Designing a minibinder against an acyl-CoA dehydrogenase/oxidase N-terminal domain-containing protein

Target sequence: MAPHPVVEYTSEASWAMVEDKFSPYAKETLAKLIAFLEEEILPASKLAHAQLPTDPEKRWKTIIPVIAELKEKAKKLGLWNLFLSKAHYPEYGVPLTNLEYAVMAEILGRGGHIAPEVVNCSAPDTGNMEVLARYGSPEQQKKWLVPLLNGEIRSAFAMTEKNVASSDATNIRTSIRREGDEIVINGHKWRVNLLENLFECSGAYH

Starting binder, the first template: MKEELIEELEELMERAKRLVDKLFDEGESDGIVVMIFMGKNGKPEAAVFPDDDSDSEEIPELQSLADQIVEVMNKLIEADH

Folding the sequences together gives this model.
Amino acid sequence: MAPHPVVEYTSEASWAMVEDKFSPYAKETLAKLIAFLEEEILPASKLAHAQLPTDPEKRWKTIIPVIAELKEKAKKLGLWNLFLSKAHYPEYGVPLTNLEYAVMAEILGRGGHIAPEVVNCSAPDTGNMEVLARYGSPEQQKKWLVPLLNGEIRSAFAMTEKNVASSDATNIRTSIRREGDEIVINGHKWRVNLLENLFECSGAYH
Amino acid sequence: MKEELIEELEELMERAKRLVDKLFDEGESDGIVVMIFMGKNGKPEAAVFPDDDSDSEEIPELQSLADQIVEVMNKLIEADH
């Protein structure tokens, strides 16, 4: 029997230590993720970069065609929303444990920033979807969570006590300038930063 | 005009943060979240969590601030066209 493909990214000894913790579903999903990464996602990186407009103002409105195509493939392969555990979020989650997803996330990290986006596992959307799943009313989940889970919209910002850079009003001003401010200082960087978080966080261009 | 919108946005964000901190300190929830979404048409929208499950007047005030933040963001987006 051929070894599991994950051993190309870890050792046989390391895999043997956790292999018995993986369900058959998780082993199959991991193998599909690795094949999809190697055969589809990594080769698409140059095309995705070429399809991104050079005009910063147009970037925030742009759907990159090859990424949209890859997202549809990921959904068909069952490689979608892997971050969201059914054990914690029964209505929306996938049947992966935290250990199983941690291995998948490491594999996704090998695909730079584009791979997490293609499987709908990019920050900040993952955290925002977890907030919606945990705290959202049924109406909010239908309005916001379901479209986020389908990859139809994005979330750009969340404000909580812990997510703002400072609790001091003066530091909030400075920090807000740095969060939206990387965009604001140059007139267009604020919107570019929202778009750049989408595309620069994909990492495929480096 | 663009600078005025940026300043207005910063002031709205400061007011929203103070209200989030107040609601957290009062124990209304484990955390109050203001979340901004980018819809399919590129227009931002905002939601506050938890919404309207309490008798607190501060949740509607926070939602009003979030709506104003989105309105200023829309103006900034249109001003760059």
């Amino acid at each position: 029997m051929a070894p599991h493909p994950v051993v190309e990214y870890t050792s046989e000894a390391s895999w043997a230590m956790v292999e018995d913790k993986f369900s058959p579903y998780a082993k199959e999903t991991l193998a599909k993720l690795i094949a999809f990464l190697e055969e589809e996602i990594l080769p698409a990186s140059k095309l995705a970069h070429a399809q991104l407009p050079t005009d910063p103002e147009k970037r925030w409105k742009t759907i990159i065609p090859v990424i949209a195509e890859l997202k549809e493939k990921a959904k068909k392969l069952g490689l979608w929303n892997l971050f969201l555990s059914k054990a914690h979020y029964p209505e929306y989650g996938v049947p992966l444990t935290n250990l199983e997803y941690a291995v998948m996330a490491e594999i996704l990290g090998r695909g730079g920033h584009i791979a997490p986006e293609v499987v709908n596992c990019s920050a900040p959307d993952t955290g925002n979807m977890e907030v919606l799943a945990r705290y959202g009313s049924p109406e909010q989940q239908k309005k916001w969570l379901v479209p986020l889970l389908n990859g139809e919209i994005r979330s750009a910002f969340a404000m909580t006590e812990k997510n703002v850079a400072s609790s001091d009003a003066t530091n909030i001003r400075t920090s807000i300038r740095r969060e939206g401010d990387e965009i604001v200082i140059n007139g267009h960087k604020w919107r570019v930063n929202l778009l750049e978080n989408l595309f620069e966080c994909s990492g495929a261009y480096h | 005009m663009k600078e005025e919108l940026i300043e207005e946005l910063e002031e709205l964000m400061e007011r929203a943060k103070r209200l989030v901190d107040k609601l957290f300190d009062e124990g209304e929830s484990d955390g109050i979240v203001v979340m901004i979404f980018m819809g399919k048409n590129g227009k931002p929208e905002a939601a506050v969590f938890p919404d309207d499950d309490s008798d607190s007047e501060e949740i509607p005030e926070l939602q009003s601030l979030a709506d104003q933040i989105v309105e200023v963001m829309n103006k900034l987006i249109e001003a760059d066209h």

Every structure and binding outcome described here comes from computational prediction, and none has been measured.

1. The first round makes I32M, I36L and F37A in the binder's first strand. I32 grazes target M159 and T160, I36 forms backbone hydrogen bonds with target A156 and F157, and F37 lies against target L132, W144, L148 and S155. Predicted affinity is lower, so the template stays. The variant cannot be placed reliably on the target. Removing a large ring from a hydrophobic patch is a plausible cause, although any of the three mutations could contribute.

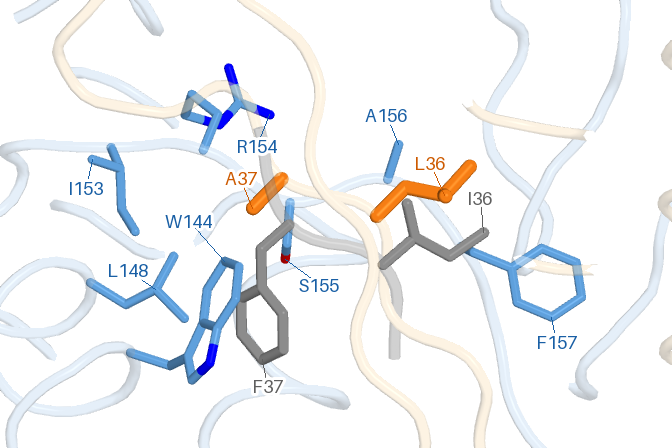
Binder mutations F37A and I36L near target W144, L148 and F157, with old side chains gray, new ones orange and target residues blue. The close-ups each come from a single predicted structure, whose polar contacts are dashed; the text follows the consensus of the predictions, so the two can differ.

2. Next come E11Q, D51N and L76W. Binder D51, in a loop, hydrogen-bonds to target Q140, while the helical residues E11 and L76 make no lasting target contact. Predicted affinity is about the same, and the template is kept. N51 now rests on target Y135, W76 reaches target I183 and R191, and Q11 stays free. The binder loses backbone hydrogen bonds to target F157 and Q140 but gains one to E161, so gains and losses may cancel.

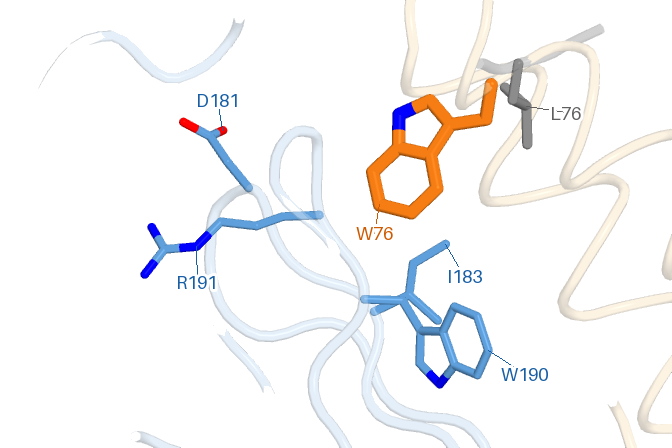
Binder mutation L76W with target I183, W190 and R191.

3. M35W changes a first-strand residue that nestles against target N128, V131 and L132. This mutation is predicted to weaken binding and is dropped. No dependable bound structure emerges. Methionine is slender and flexible, and a rigid tryptophan ring probably cannot fit the same space.

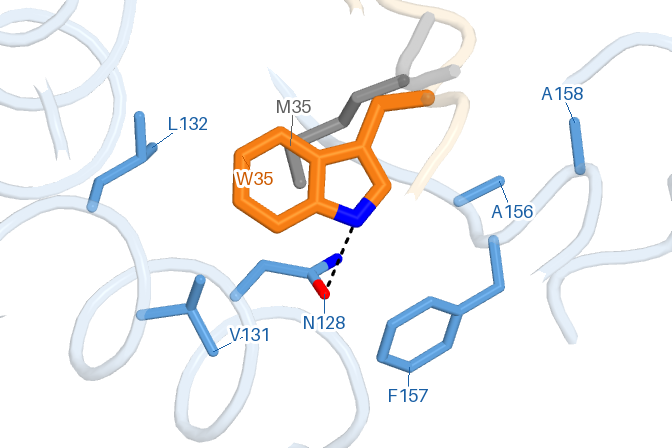
Binder mutation M35W with target N128, V131 and L132.

4. E45L replaces a glutamate in the binder's second strand that leans on target W144. The variant underperforms the template in silico and is set aside. Its position on the target is uncertain. Leucine might seem a natural partner for tryptophan, but target K143 is also nearby, and its positive charge may favor glutamate.

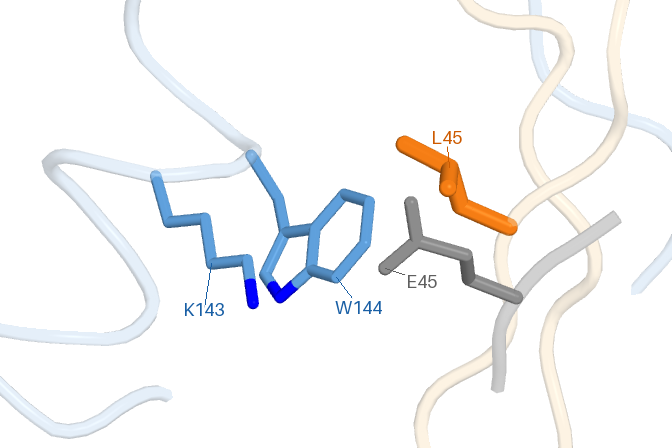
Binder mutation E45L with target K143 and W144.

5. This round pairs G42I with F49N. Binder G42, in a loop, only brushes target W60, whereas second-strand F49 covers target L132, G136 and Q140. Predicted affinity is lower, leaving the template unchanged. The prediction settles on no clear complex. Asparagine puts a polar group on a partly hydrophobic surface, and isoleucine may strain a loop that relies on glycine's flexibility, but the two effects cannot be separated.

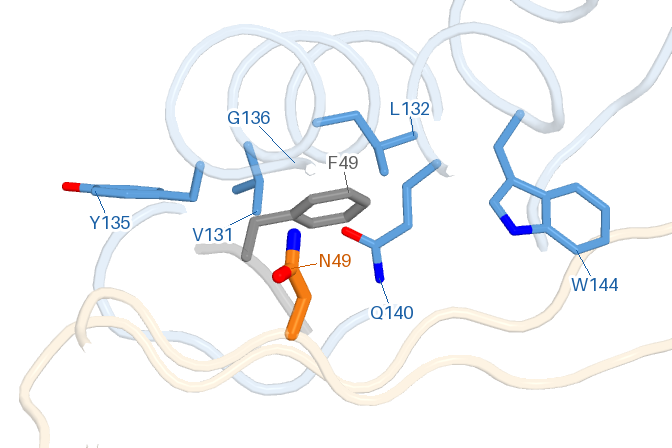
Binder mutation F49N with target L132, G136 and Q140.

6. D30V, F37V and F49S are made together. Binder loop residue D30 has no persistent partner, F37 occupies the target patch around W144 and L148, and F49 sits by target L132. The combination is predicted to weaken binding and is discarded. There is no trustworthy bound model to inspect. Shrinking both phenylalanines probably removes too much hydrophobic contact, though each one's share is unknown.

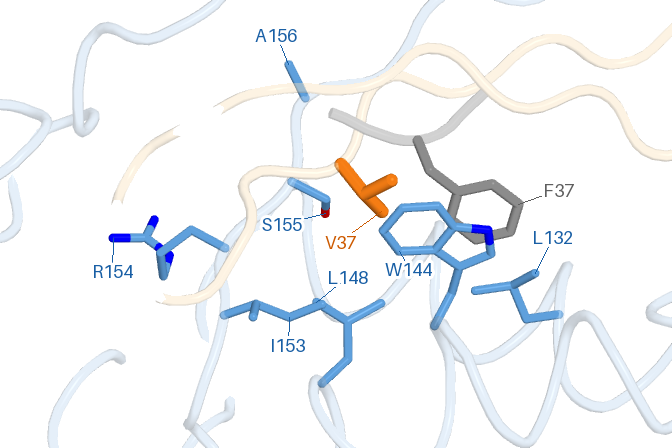
Binder mutation F37V with target L132, W144 and L148.

7. The mutations here are M38F and F49V. Binder M38 holds target R154 through a backbone hydrogen bond, and F49 again starts against target L132, G136 and Q140. The pair outperforms the template in silico and takes its place. F38 keeps the backbone bond and adds contacts with target S155, A156 and W190, while V49 meets target V131 and Y135. Binder I32 gains a backbone bond to target E161, and I36 loses its bond to F157. The new ring plausibly fills unused space, and valine, unlike asparagine or serine, keeps position 49 hydrophobic. Neither mutation can be credited alone.

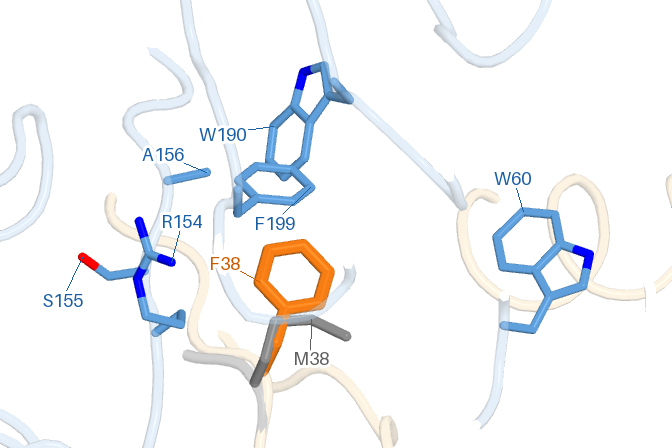
Binder mutation M38F with target R154, S155, A156 and W190.

8. G39S alters a binder loop residue in light contact with target I153. Predicted affinity is higher, and this variant becomes the template. S39 touches I153 just as lightly, and binder K40 loses contact with target E152, so the contacts do not explain the gain. Serine is less flexible than glycine and might steady the loop.

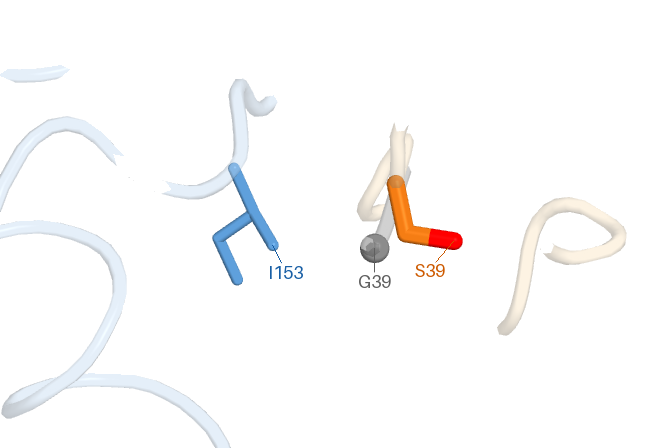
Binder mutation G39S beside target I153.

9. V20N is combined with F37A. In the binder's first helix, V20 rests against target M159 and E161, while F37 contacts target L132, W144, L148, I153 and S155. Predicted affinity is much lower, and neither mutation is kept. No reliable binding arrangement is found. Both changes remove hydrophobic contact, and this is another setback involving a smaller residue at 37, though V20N may share the blame.

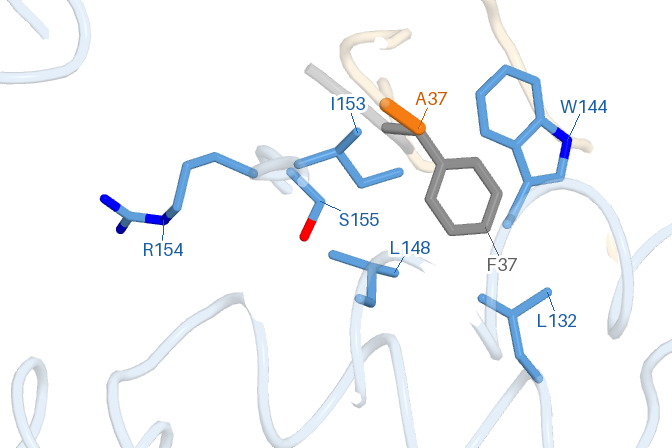
Binder mutation F37A with target L132, W144, L148 and I153.

10. I32A and A47F change one residue in each binder strand. I32 has a backbone hydrogen bond to target T160, and A47 just reaches target Q140 and W144. The variant underperforms by a wide margin in silico, so the template stands. How it would sit on the target is unclear. Phenylalanine may be too bulky beside W144, or alanine, which favors strands less than isoleucine does, may loosen the backbone pairing.

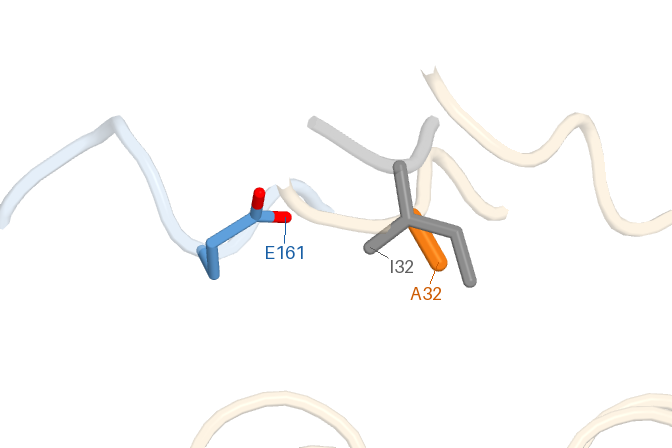
Binder mutation I32A near target E161, with the variant superimposed on the earlier design's pose.

11. This round tests F38L and E45H. Binder F38 bonds to the backbone of target R154 and lies against S155 and A156. In the current template, E45 forms a salt bridge with target K143 as well as touching W144. The pair is predicted to weaken binding and is not retained. The binder shifts, and L38 loses the R154 bond and now faces target W144, L148 and S155, suggesting that the strand has slipped. H45 still touches W144 but lacks the salt bridge. Either change could matter, and the second agrees with the result for E45L.

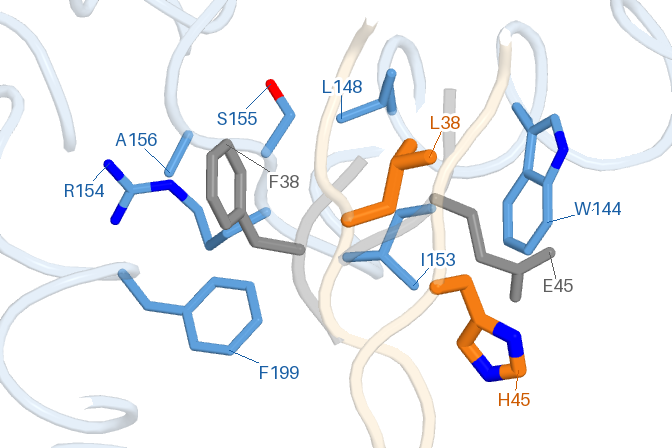
Binder mutations F38L and E45H with target W144, L148, R154 and S155.

12. K40Y and V49I follow. Binder loop residue K40 touches target I63, and V49 lies on target V131 and Y135. In silico the variant performs about as well as the template, which is kept. With the binder somewhat repositioned, Y40 spreads across target K61, T62 and I63, and I49 adds target L132 to its partners. The swaps appear tolerated, but more contact does not necessarily raise predicted affinity.

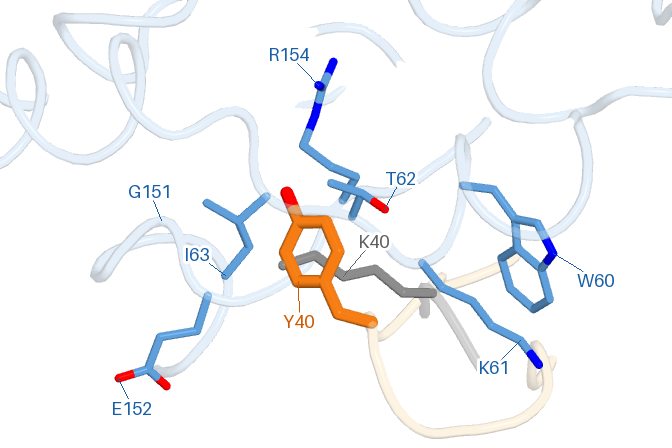
Binder mutation K40Y with target K61, T62 and I63.

13. K17Q, F24Q and M73Y all fall in the binder's helices. K17 skims target M159, F24 rests on target E161, and M73 is at the fringe of target I176. Predicted affinity hardly changes, and the template stays. The binder shifts, leaving Q17, Q24 and Y73 in only faint contact with target M159, E161 and L195, respectively. Binder V20 and V33 also lose contacts. The three mutated side chains probably carry little of the interface.

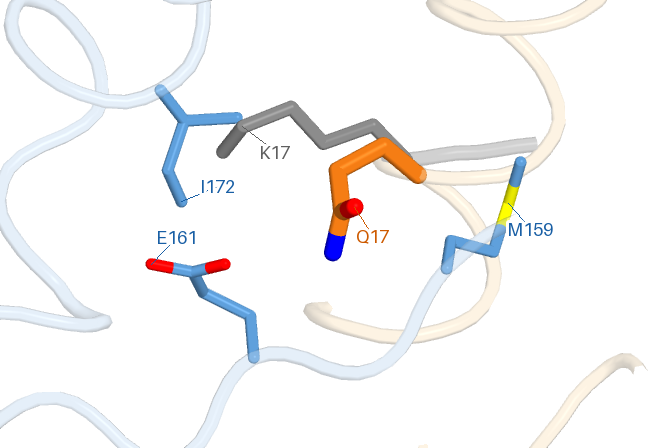
Binder mutation K17Q near target M159 and E161, with the old binder superimposed on the new pose.

14. This round introduces K2R, E3Q and V34I. Binder K2 and E3, at the start of the first helix, have no regular target partners. First-strand V34 both touches target A158 and M159 and hydrogen-bonds to their backbone. Predicted affinity is much higher, and all three mutations enter the template. R2 comes just within reach of target D181 and V192, Q3 hydrogen-bonds to target R178, and I34 keeps the backbone bonds and the M159 contact. The binder also resettles, bringing V49, P50 and D51 against target L132, Y135 and V131, respectively, while V33 loses contacts. The new polar bond, the larger residue at 34 and the shift could each contribute.

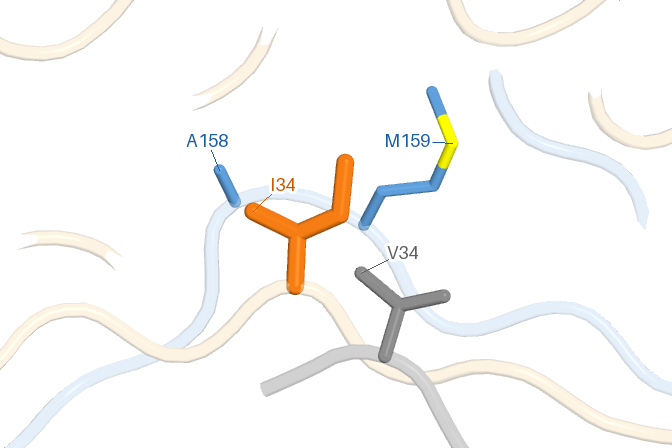
Binder mutation V34I with target A158 and M159.

15. F37M is paired with H81N. Binder F37 still spans target L132, W144, L148, I153 and S155, and the terminal H81 touches target E57. The mutations are predicted to weaken binding greatly and are dropped. M37 reaches only W144 and L148, the binder moves, and its I32 loses the backbone bond to target E161. Since N81 keeps the E57 contact, F37M is the likelier cause. Methionine is hydrophobic but seems unable to replace the broad, flat ring.

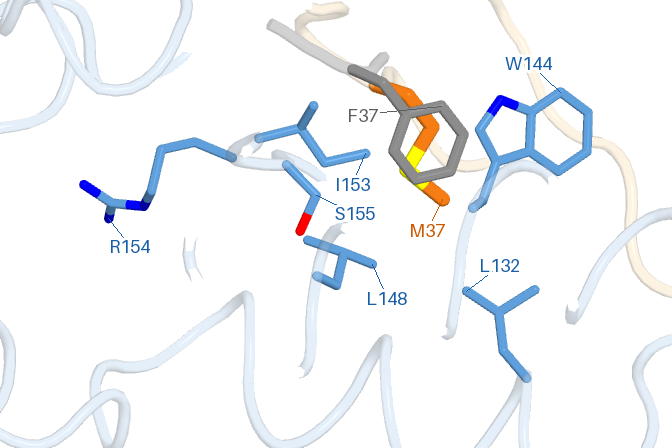
Binder mutation F37M with target L132, W144, L148 and I153.

16. V48I lengthens a second-strand residue whose backbone hydrogen-bonds to target Q140. The variant underperforms in silico, so V48 stays. I48 keeps that bond, and the only contact lost is between binder D30 and target N163. The contacts offer no clear explanation, although the extra bulk might disturb the binder's own packing.

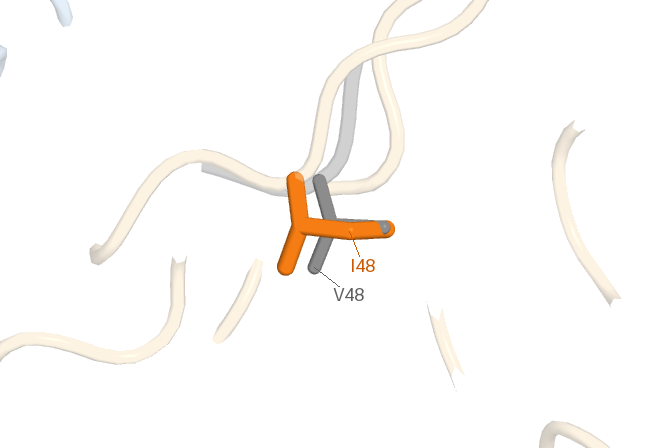
Binder mutation V48I, with no target residue close enough to be drawn.

The best design is the template from round 14. It carries K2R, E3Q, V34I, M38F, G39S and F49V, and its predicted affinity is much higher than that of the starting binder, with a confidently modelled interface.

Final binder: MRQELIEELEELMERAKRLVDKLFDEGESDGIVIMIFFSKNGKPEAAVVPDDDSDSEEIPELQSLADQIVEVMNKLIEADH

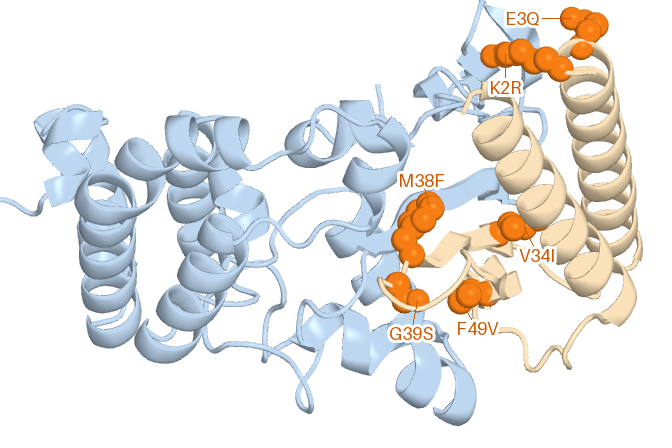
The final complex, with the target pale blue, the binder pale orange and side chains that differ from the start shown as orange spheres.

The predictions favor a binder whose first strand pairs with the target's, with binder I32, I34, I36 and F38 making backbone hydrogen bonds along target R154 to E161. Hydrophobic side chains surround this pairing. Binder position 37 appears to need phenylalanine against target L132, W144 and L148, since every replacement fared worse, although none was tested alone. Position 35 favors methionine over bulky tryptophan, and the best design has phenylalanine at 38 and isoleucine at 34.

In the binder's second strand, the predictions favor glutamate at 45 beside target K143, valine at 48, and a hydrophobic residue such as valine or isoleucine at 49. Serine is preferred to glycine at 39. Glutamine at 3 and arginine at 2 belong to the most successful combination, with their separate contributions unknown. Binder positions 17, 24, 40 and 73 seem more forgiving.

The changes to avoid, on these predictions, are shrinking binder F37, enlarging M35 or V48, and removing the charge at 45. Polar residues at 20 or 49, alanine at 32, isoleucine at 42, leucine at 38 and a large ring at 47 are also suspect, though each was seen only alongside other mutations.